The starting design is a nanobody against the BRCT domain of DNA ligase from Flavobacterium psychrophilum.

Target sequence: VVSNKLLGKIFVVSGVFEIYSRDELKKAIEDNGGKVGSSISAKTNYVIAGQNMGPAKLEKANQLKVSIISESDFSALLTS

Starting design: QVQLQESGGGLVQAGGSLRLSCAASGFTFSRGTMGWYRQAPGKEREFVAAINSNGITLYADSVKGRFTISRDNAKNTVYLQMNSLKPEDTAVYYCAALASVRGYFLGYWGQGTQVTVSS

Backbone model:
């Protein structure tokens, strides 16, 4: 790990994005100490939501009170 | 060592224009995603605009139609053209990069440049 900015944070990447590809987002998460989960759970800290995120995932994030952020919100986490 | 240095800020009357520049070094600029964020006193930093390596842009709703982000890869510089400025645009403007450094995507932040829009 080269950076610890996201240490202890678990992300789910869902949907299609404008600035970044899904793979770029996942790599950026891991390169900064975060983890990428395959599904939304109570341990998930953030869902990075793009276009076409399905309503089931949205409802699950809301039920579990997981923060839903945009790709630009995610970039702010890396630069703060 | 990655460095981002903003310039071009200042005092301007509402309705006026400013052009911010951000000179970058220490990474492969042409492959980086560049952006601008701003922070008013007592508020969190907020997204303003971004441009990726392919030239695709994204803007905050509050600045669409007034601000234009661009990049010049030959000069390793990103610009923010700010037109029709409003007092609400008053903030410190920060250049930001998500850049590939030795194969890792890392985030970087400039020192900021003050923009003050008077009514």

Residues are numbered sequentially along each chain, not by an antibody scheme. The nanobody uses both its loops and its framework. Thr33 in CDR1 rests on target Tyr20. In CDR2, Asn52 and Leu58 lie against target Ile19, and Asn52 hydrogen-bonds to its backbone.

In CDR3, Leu98 meets target Tyr20 and Leu78, while Gly103, Tyr104 and Phe105 follow the target helix bearing Lys27, Ala28, Asp31 and Asn32. Framework residues Tyr37, Phe47 and Trp109 cover another target helix at Ser72, Ala76 and Thr79. All structures and binding effects here are computed, and only experiments could confirm them.

## Variant 1: position 50

Does the Ala50→Leu variant retain less affinity than the starting design?

Result: No, it is predicted to hold more. In CDR2, Ala50 only grazes target Ile19, whereas leucine settles against both Ile19 and Ser72. Binder Trp109 also gains a hydrogen bond to target Thr79. The larger nonpolar side chain probably fills space that alanine leaves empty. This variant becomes the current lead.

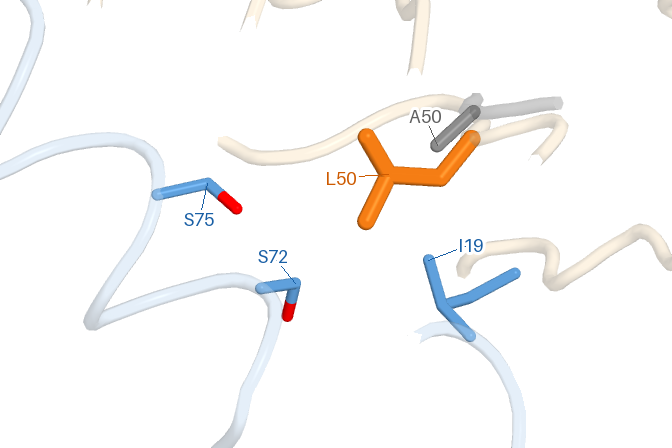
Ala50→Leu beside target Ile19, Ser72 and Ser75, with the old side chain gray, the new one orange and target residues blue. Only one of the repeated predictions is pictured each time, with dashes for its possible hydrogen bonds; a bond that most other predictions lack is treated as absent in the text.

## Variant 2: positions 56, 103 and 105

Is the combination of Ile56→Thr, Gly103→Met and Phe105→Asp an upgrade?

Result: No, a large predicted downgrade, with no reliable bound arrangement. In the current lead, Ile56 is peripheral, the Gly103 backbone hydrogen-bonds to target Lys27, and Phe105 covers target Lys27 and Ala28. Trading that ring for a negative charge near target Asp31 is plausibly costly, though the three replacements cannot be judged separately. None is kept.

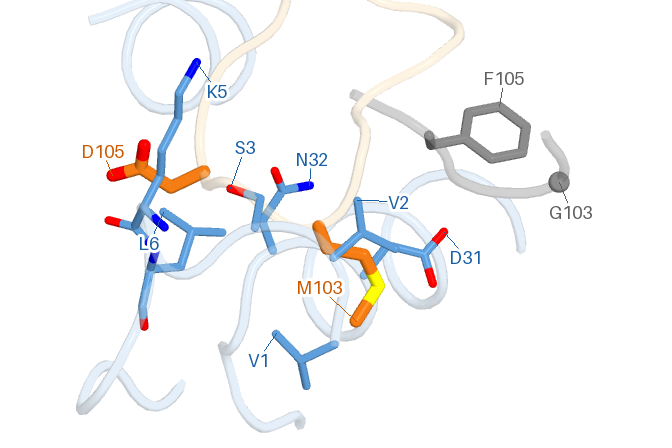
Phe105→Asp and Gly103→Met, overlaid on the earlier pose, with target residues including Lys5, Asp31 and Asn32.

## Variant 3: position 50

Is binding impaired by Leu50→Lys?

Result: Yes, predicted binding is severely impaired. Leucine fits against target Ile19 and Ser72, but with lysine the nanobody cannot be placed with confidence. Burying a charge without a partner is expensive, which may explain why a site that favors leucine over alanine rejects lysine. Leu50 stays.

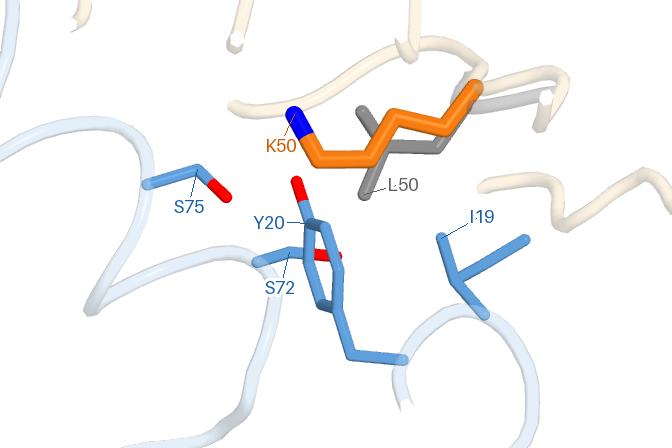
Leu50→Lys among target Ile19, Tyr20, Ser72 and Ser75.

## Variant 4: positions 52 and 108

How would you classify Asn52→Gly with Tyr108→His: affinity-enhancing, affinity-reducing or neutral?

Result: Strongly affinity-reducing in the prediction, and no dependable pose emerges. Asn52 leans on target Ile19 and hydrogen-bonds to its backbone, while Tyr108 merely brushes target Thr79. Glycine removes the side chain and can loosen a loop, so it is the likelier cause, although it is not tested alone. The current lead stands.

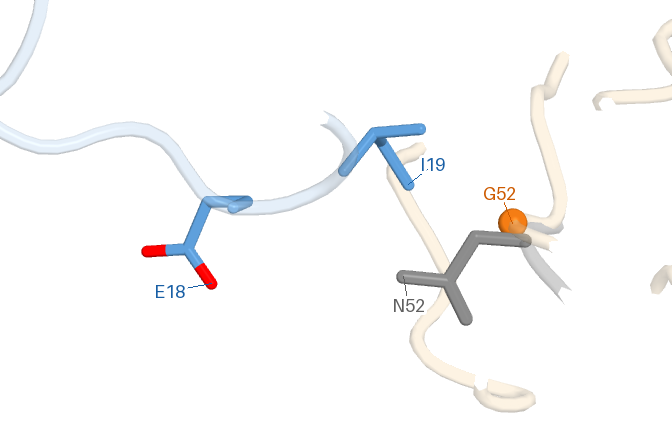
Asn52→Gly next to target Glu18 and Ile19.

## Variant 5: positions 31 and 105

Would Arg31→Lys with Phe105→Tyr strengthen the binder's grip?

Result: No, modelled binding stays roughly where it was. Neither residue at CDR1 position 31 touches the target consistently. Tyr105 keeps the contacts with target Lys27 and Ala28 and the backbone hydrogen bonds to Asp31 and Asn32, and it also reaches Glu24. Binder Trp109 picks up target Ser80. Either aromatic ring seems to serve, and the current lead is unchanged.

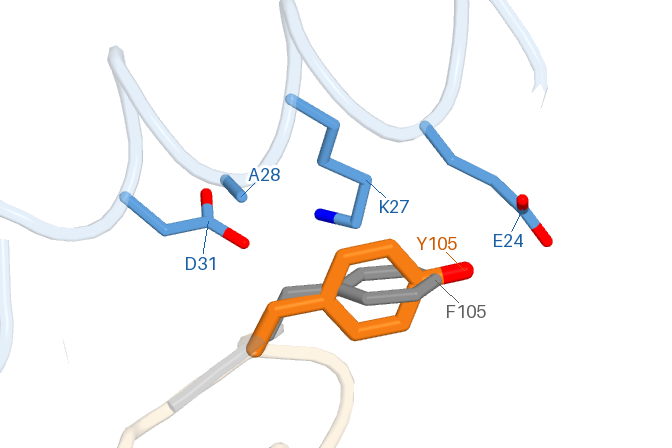
Phe105→Tyr with target Glu24, Lys27, Ala28 and Asp31.

## Variant 6: positions 58, 104 and 107

Should we expect Leu58→Lys, Tyr104→Arg and Gly107→Asp to leave binding intact, or change it?

Result: Expect a change, much for the worse, with the pose left uncertain. In the current lead, Leu58 contacts target Ile19 and Glu71, Tyr104 contacts target Val2 and Asp31, and the Gly107 backbone hydrogen-bonds to target Lys5. Each new charge has an opposite charge nearby, yet that apparently cannot repay disturbed packing or loop shape. All three are dropped.

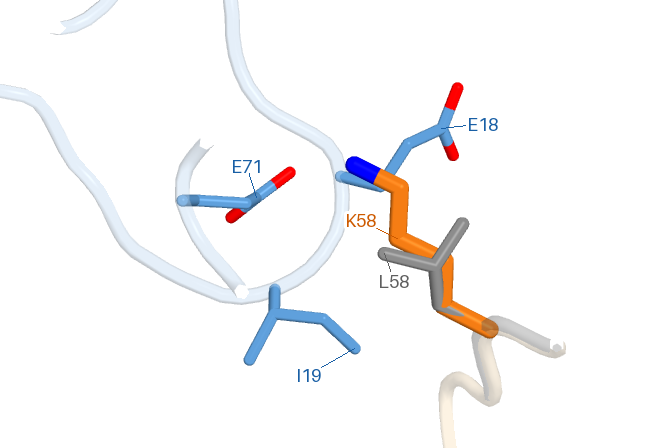
Leu58→Lys, superimposed on the earlier pose, near target Glu18, Ile19 and Glu71.

## Variant 7: positions 52, 105 and 108

Does the variant with Asn52→Ile, Phe105→Glu and Tyr108→Asn retain less affinity than the current lead?

Result: Yes, it is predicted to retain far less, and it sits differently. Residue 52 leaves target Ile19 for Ile68, Ile69 and Ser70, while Glu105 and Asn108 find no lasting contact. Losing the Asn52 hydrogen bond and the Phe105 ring together probably unseats the original pose. The variant is set aside.

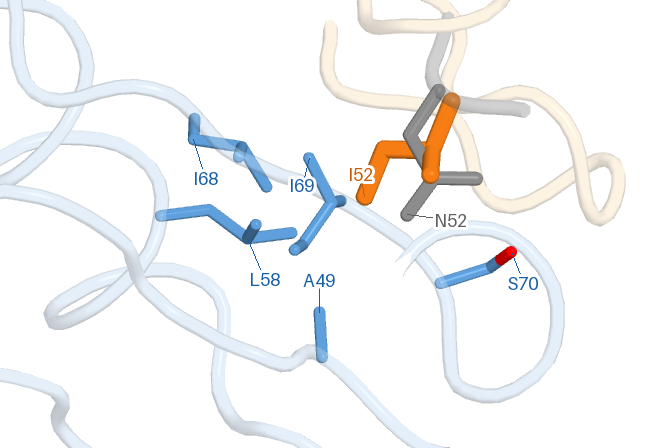
Asn52→Ile, with the old binder overlaid on the new pose, near target residues including Ile68, Ile69 and Ser70.

## Variant 8: position 58

Is Leu58→Glu an upgrade?

Result: No, it is computed to be a steep downgrade. Glutamate still touches target Ile19, but it brings a negative charge close to target Glu18 and Glu71. Repulsion that neutral leucine avoids is the natural explanation, and a new contact between binder Trp109 and target Ser80 does not compensate. Leu58 stays.

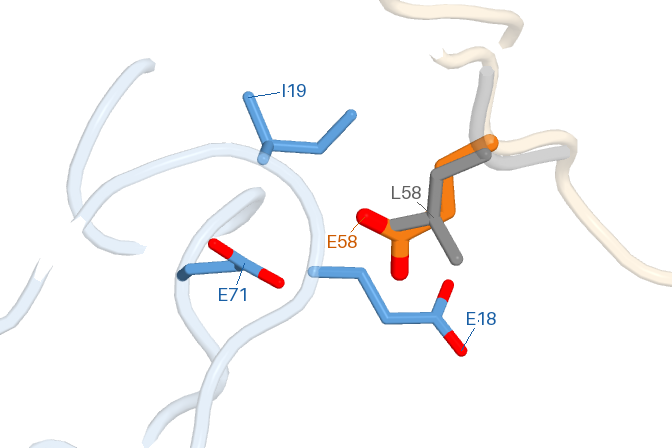
Leu58→Glu beside target Glu18, Ile19 and Glu71.

## Variant 9: positions 57, 98 and 104

Is binding impaired by Thr57→Tyr, Leu98→Met and Tyr104→Val?

Result: Not at all; predicted binding is enhanced. Residue 98 shifts from target Tyr20 and Leu78 to Ser75 and Thr79. Residue 104 exchanges target Val2 for Val1 and keeps Asp31, which binder Phe105 now also presses against. Residue 57 remains marginal. Flexible methionine may fit the helix better, but no single replacement can take the credit. All three enter the current lead.

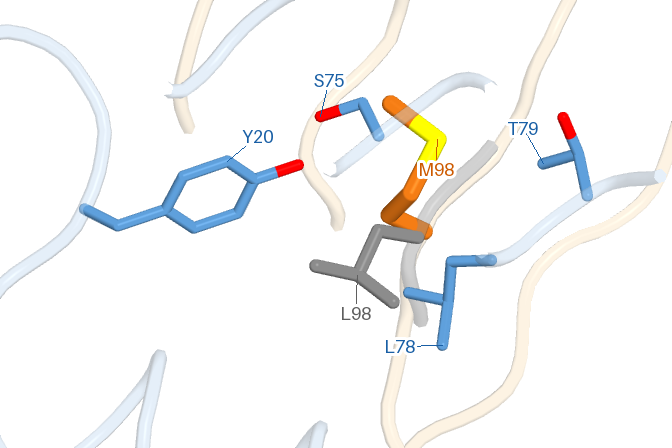
Leu98→Met among target Tyr20, Ser75, Leu78 and Thr79.

## Variant 10: position 104

Is the reversal Val104→Tyr affinity-enhancing, affinity-reducing or neutral?

Result: Neutral, as modelled. Tyrosine touches target Val2 instead of Val1 and stays against Asp31. Binder Met98 loses target Thr79, and Phe105 loses its packing against target Asp31, at no evident cost. This suggests that valine alone does not account for the preceding gain. The current lead keeps Val104.

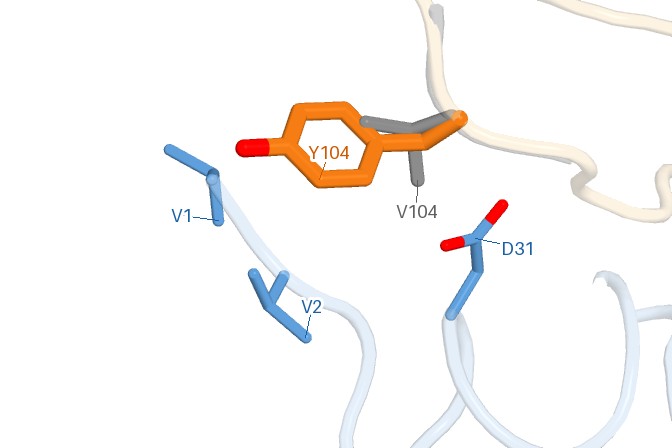
Val104→Tyr near target Val1, Val2 and Asp31.

## Variant 11: positions 56, 98 and 104

Would Ile56→Thr, Met98→Ile and Val104→Leu tighten the hold on the target?

Result: No, predicted binding is about the same. Thr56 skims target Glu18 and Ile19, as isoleucine does. Ile98 keeps target Ser75 and trades Thr79 for Tyr20 and Leu78, while Leu104 retains only target Asp31. Binder Phe105 loses packing against target Asp31 and Leu78. Positions 98 and 104 appear to accept several nonpolar shapes. The current lead remains.

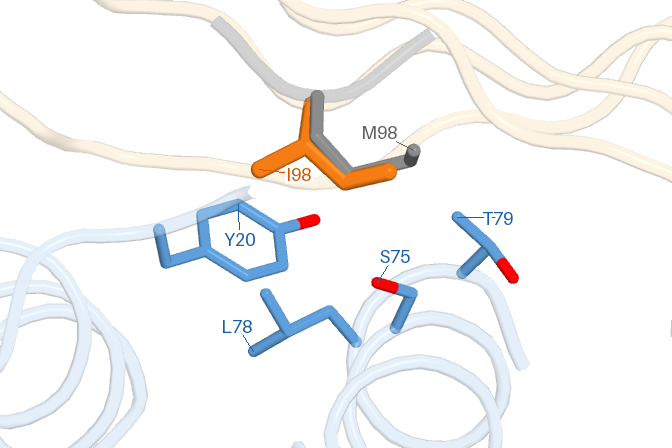
Met98→Ile with target Tyr20, Ser75, Leu78 and Thr79.

## Variant 12: positions 98 and 107

Should we expect Met98→Asn with Gly107→Tyr to preserve binding, or alter it?

Result: It is predicted to alter it greatly for the worse, leaving no trustworthy pose. Met98 normally lies on target Ser75 and Thr79, and the Gly107 backbone bonds to target Lys5. A short polar asparagine may lose that packing, and a bulky tyrosine may crowd the loop. Either could be responsible, and neither is kept.

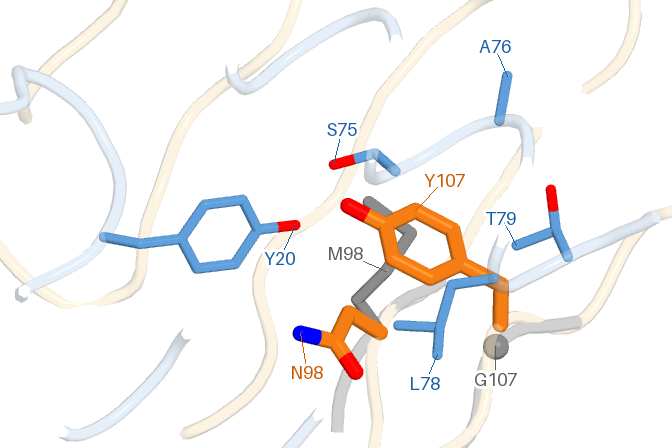
Met98→Asn and Gly107→Tyr, placed on the earlier pose, with target Tyr20, Ser75, Ala76, Leu78 and Thr79.

## Variant 13: positions 57 and 100

Does the variant with Tyr57→Thr and Ser100→Ile retain less affinity than the current lead?

Result: No, its computed affinity is higher. In CDR3, Ser100 hardly reaches target Lys27, whereas isoleucine rests against it, presumably along the nonpolar stem of the lysine. Residue 57 only grazes target Ile19 either way. The contacts point toward Ile100, although its effect is not isolated. Both replacements pass into the current lead.

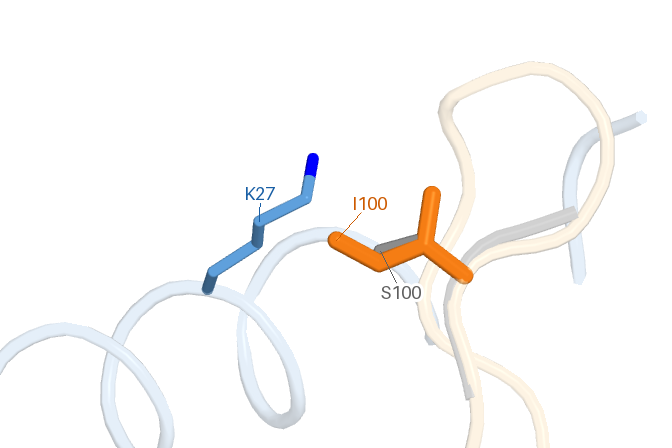
Ser100→Ile beside target Lys27.

## Variant 14: position 107

Is Gly107→His an upgrade?

Result: No, a predicted downgrade. Histidine contacts target Ser75 and Leu78 in place of glycine's backbone hydrogen bond to target Lys5. Binder Met98 moves from target Ser75 and Thr79 to Tyr20, and binder Tyr37 gives up target Ala76 for packing and a hydrogen bond at Ser75. The added bulk seems to displace a better arrangement, so Gly107 stays.

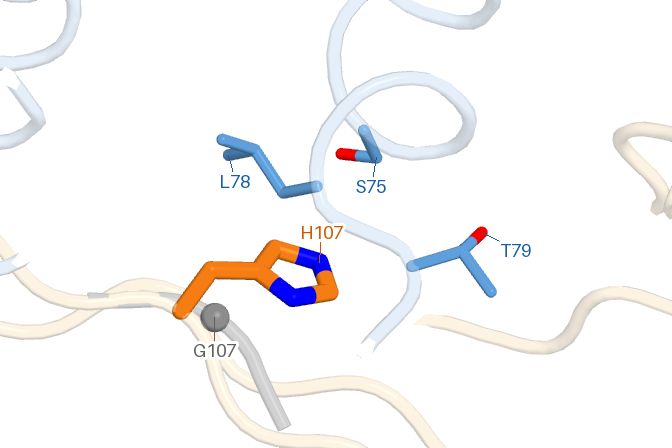
Gly107→His near target Ser75, Leu78 and Thr79.

## Variant 15: positions 52 and 57

Is binding impaired by Asn52→Phe with Thr57→Met?

Result: Yes, modelled binding is badly impaired, and the pose changes. Phe52 lands on target Ile69 and Asp73, and Met57 has no stable partner. Phenylalanine cannot reproduce asparagine's side-chain hydrogen bonding at target Ile19. Neither can glycine or isoleucine, which suggests a shared cause, though each comes with other replacements. The current lead holds.

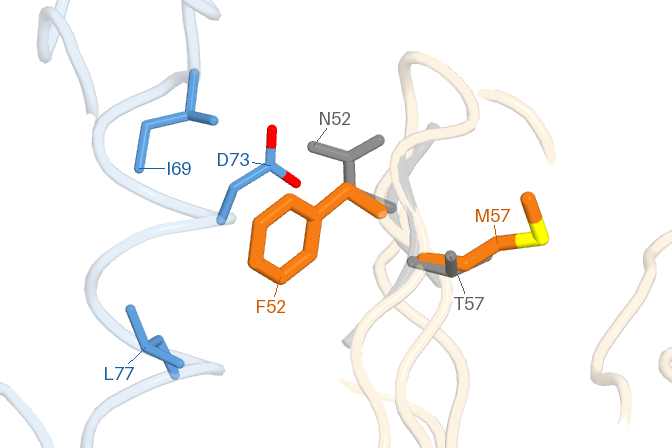
Asn52→Phe and Thr57→Met, with the old binder superimposed on the new pose, near target Ile69, Asp73 and Leu77.

## Variant 16: positions 50 and 104

Where does Leu50→Tyr with Val104→Lys belong: affinity-enhancing, affinity-reducing or neutral?

Result: Affinity-reducing, by a wide predicted margin. Tyr50 keeps target Ile19 and Ser72 and adds a hydrogen bond to Ser75, while Lys104 forms a salt bridge with target Asp31. However, binder Met98 slips from target Ser75 and Thr79 to Tyr20, and Phe105 loses packing against target Asp31. Tyrosine may be too bulky, but the contacts do not explain so large a loss. Both are discarded.

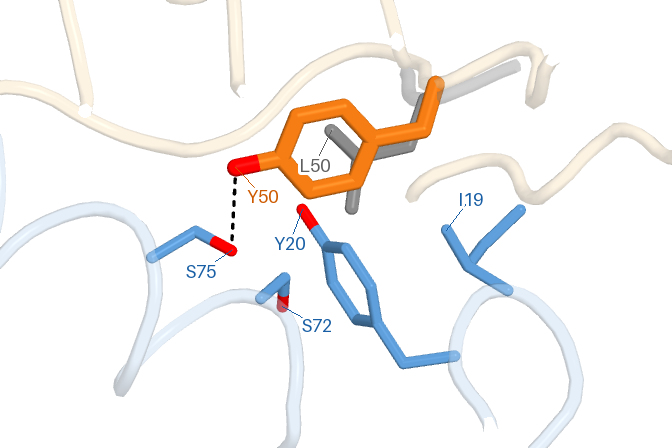
Leu50→Tyr among target Ile19, Tyr20, Ser72 and Ser75.

## Variant 17: positions 103 and 106

Would Gly103→Gln with Leu106→Ile strengthen the grip?

Result: No, it weakens the predicted grip. Gln103 preserves the backbone hydrogen bond to target Lys27. Leu106 lightly touches target Val1, Ser3, Asn32 and Leu78, while isoleucine brushes only Val1. Binder Met98 loses target Thr79 as Trp109 gains target Ser80. These small shifts give no clear explanation, though the loop may prefer a flexible glycine. Neither replacement is adopted.

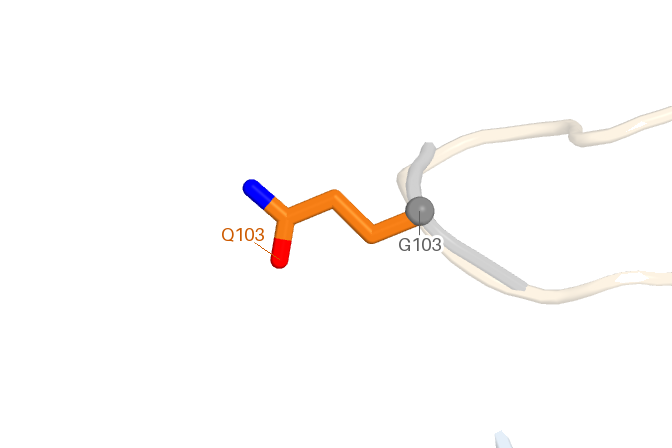
Gly103→Gln, with no target residue close enough to be drawn.

## Variant 18: positions 58, 105 and 108

Should we expect Leu58→Phe, Phe105→Leu and Tyr108→Pro to leave binding intact, or change it?

Result: Expect it to become far worse, with no convincing bound pose. In the current lead, Phe105 spans target Tyr20, Lys27, Ala28, Asp31 and Leu78, a surface leucine may not cover. A ring at 58 could crowd target Ile19 and Glu71, and proline could distort CDR3 even though Tyr108 scarcely meets target Thr79. The causes cannot be separated, and none of the three is kept.

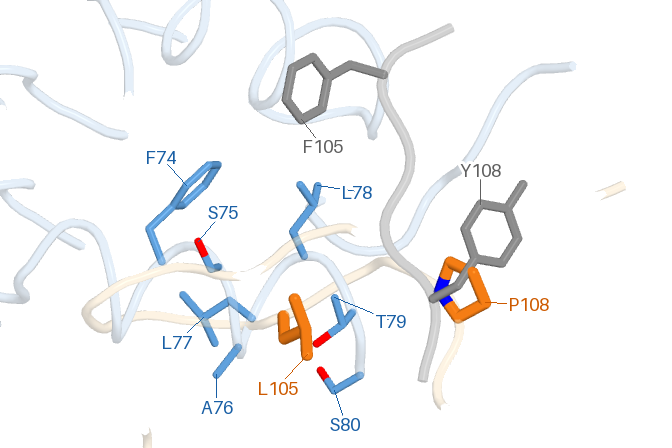
Phe105→Leu and Tyr108→Pro, overlaid on the earlier pose, with target residues Phe74 through Ser80.

## What this target wants

The best design overall is variant 13, predicted to bind far better than the start. It carries Ala50→Leu, Leu98→Met, Ser100→Ile and Tyr104→Val, and its interface is modelled with confidence.

Final design: QVQLQESGGGLVQAGGSLRLSCAASGFTFSRGTMGWYRQAPGKEREFVALINSNGITLYADSVKGRFTISRDNAKNTVYLQMNSLKPEDTAVYYCAAMAIVRGVFLGYWGQGTQVTVSS

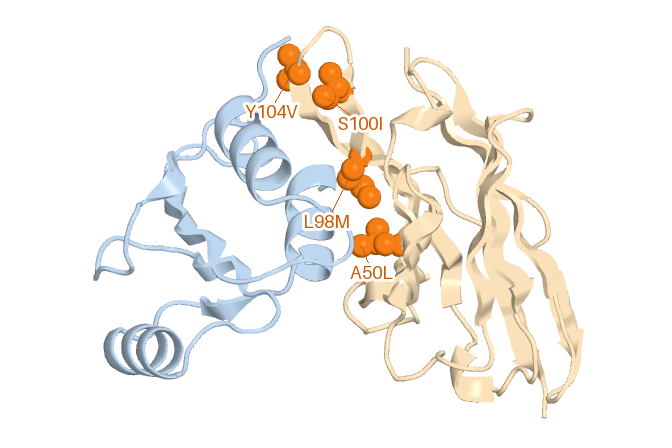
The whole final complex, with the target pale blue, the binder pale orange and side chains that differ from the start as orange spheres.

Around target Ile19, the predictions favor medium-sized nonpolar side chains at binder positions 50 and 58, where single replacements support leucine. Grouped replacements also point to a hydrogen-bonding asparagine at 52. Binder Thr33 covers target Tyr20, and framework Tyr37, Phe47 and Trp109 hold the target helix from Ser72 to Thr79, though none of these four is varied.

In CDR3, the predictions favor an aromatic ring at 105 over target Lys27 and Ala28, nonpolar side chains at 98 and probably 100, and glycine at 107 and perhaps 103. Position 104 accepts valine, leucine or tyrosine.

They argue against lysine at 50, an acid at 58 beside the target's glutamates, and bulk at 107. With less certainty, they also disfavor an acid at 105 and any loss of Asn52. On this surface, a new hydrogen bond or salt bridge is no assurance of better predicted binding when the packing around it shifts.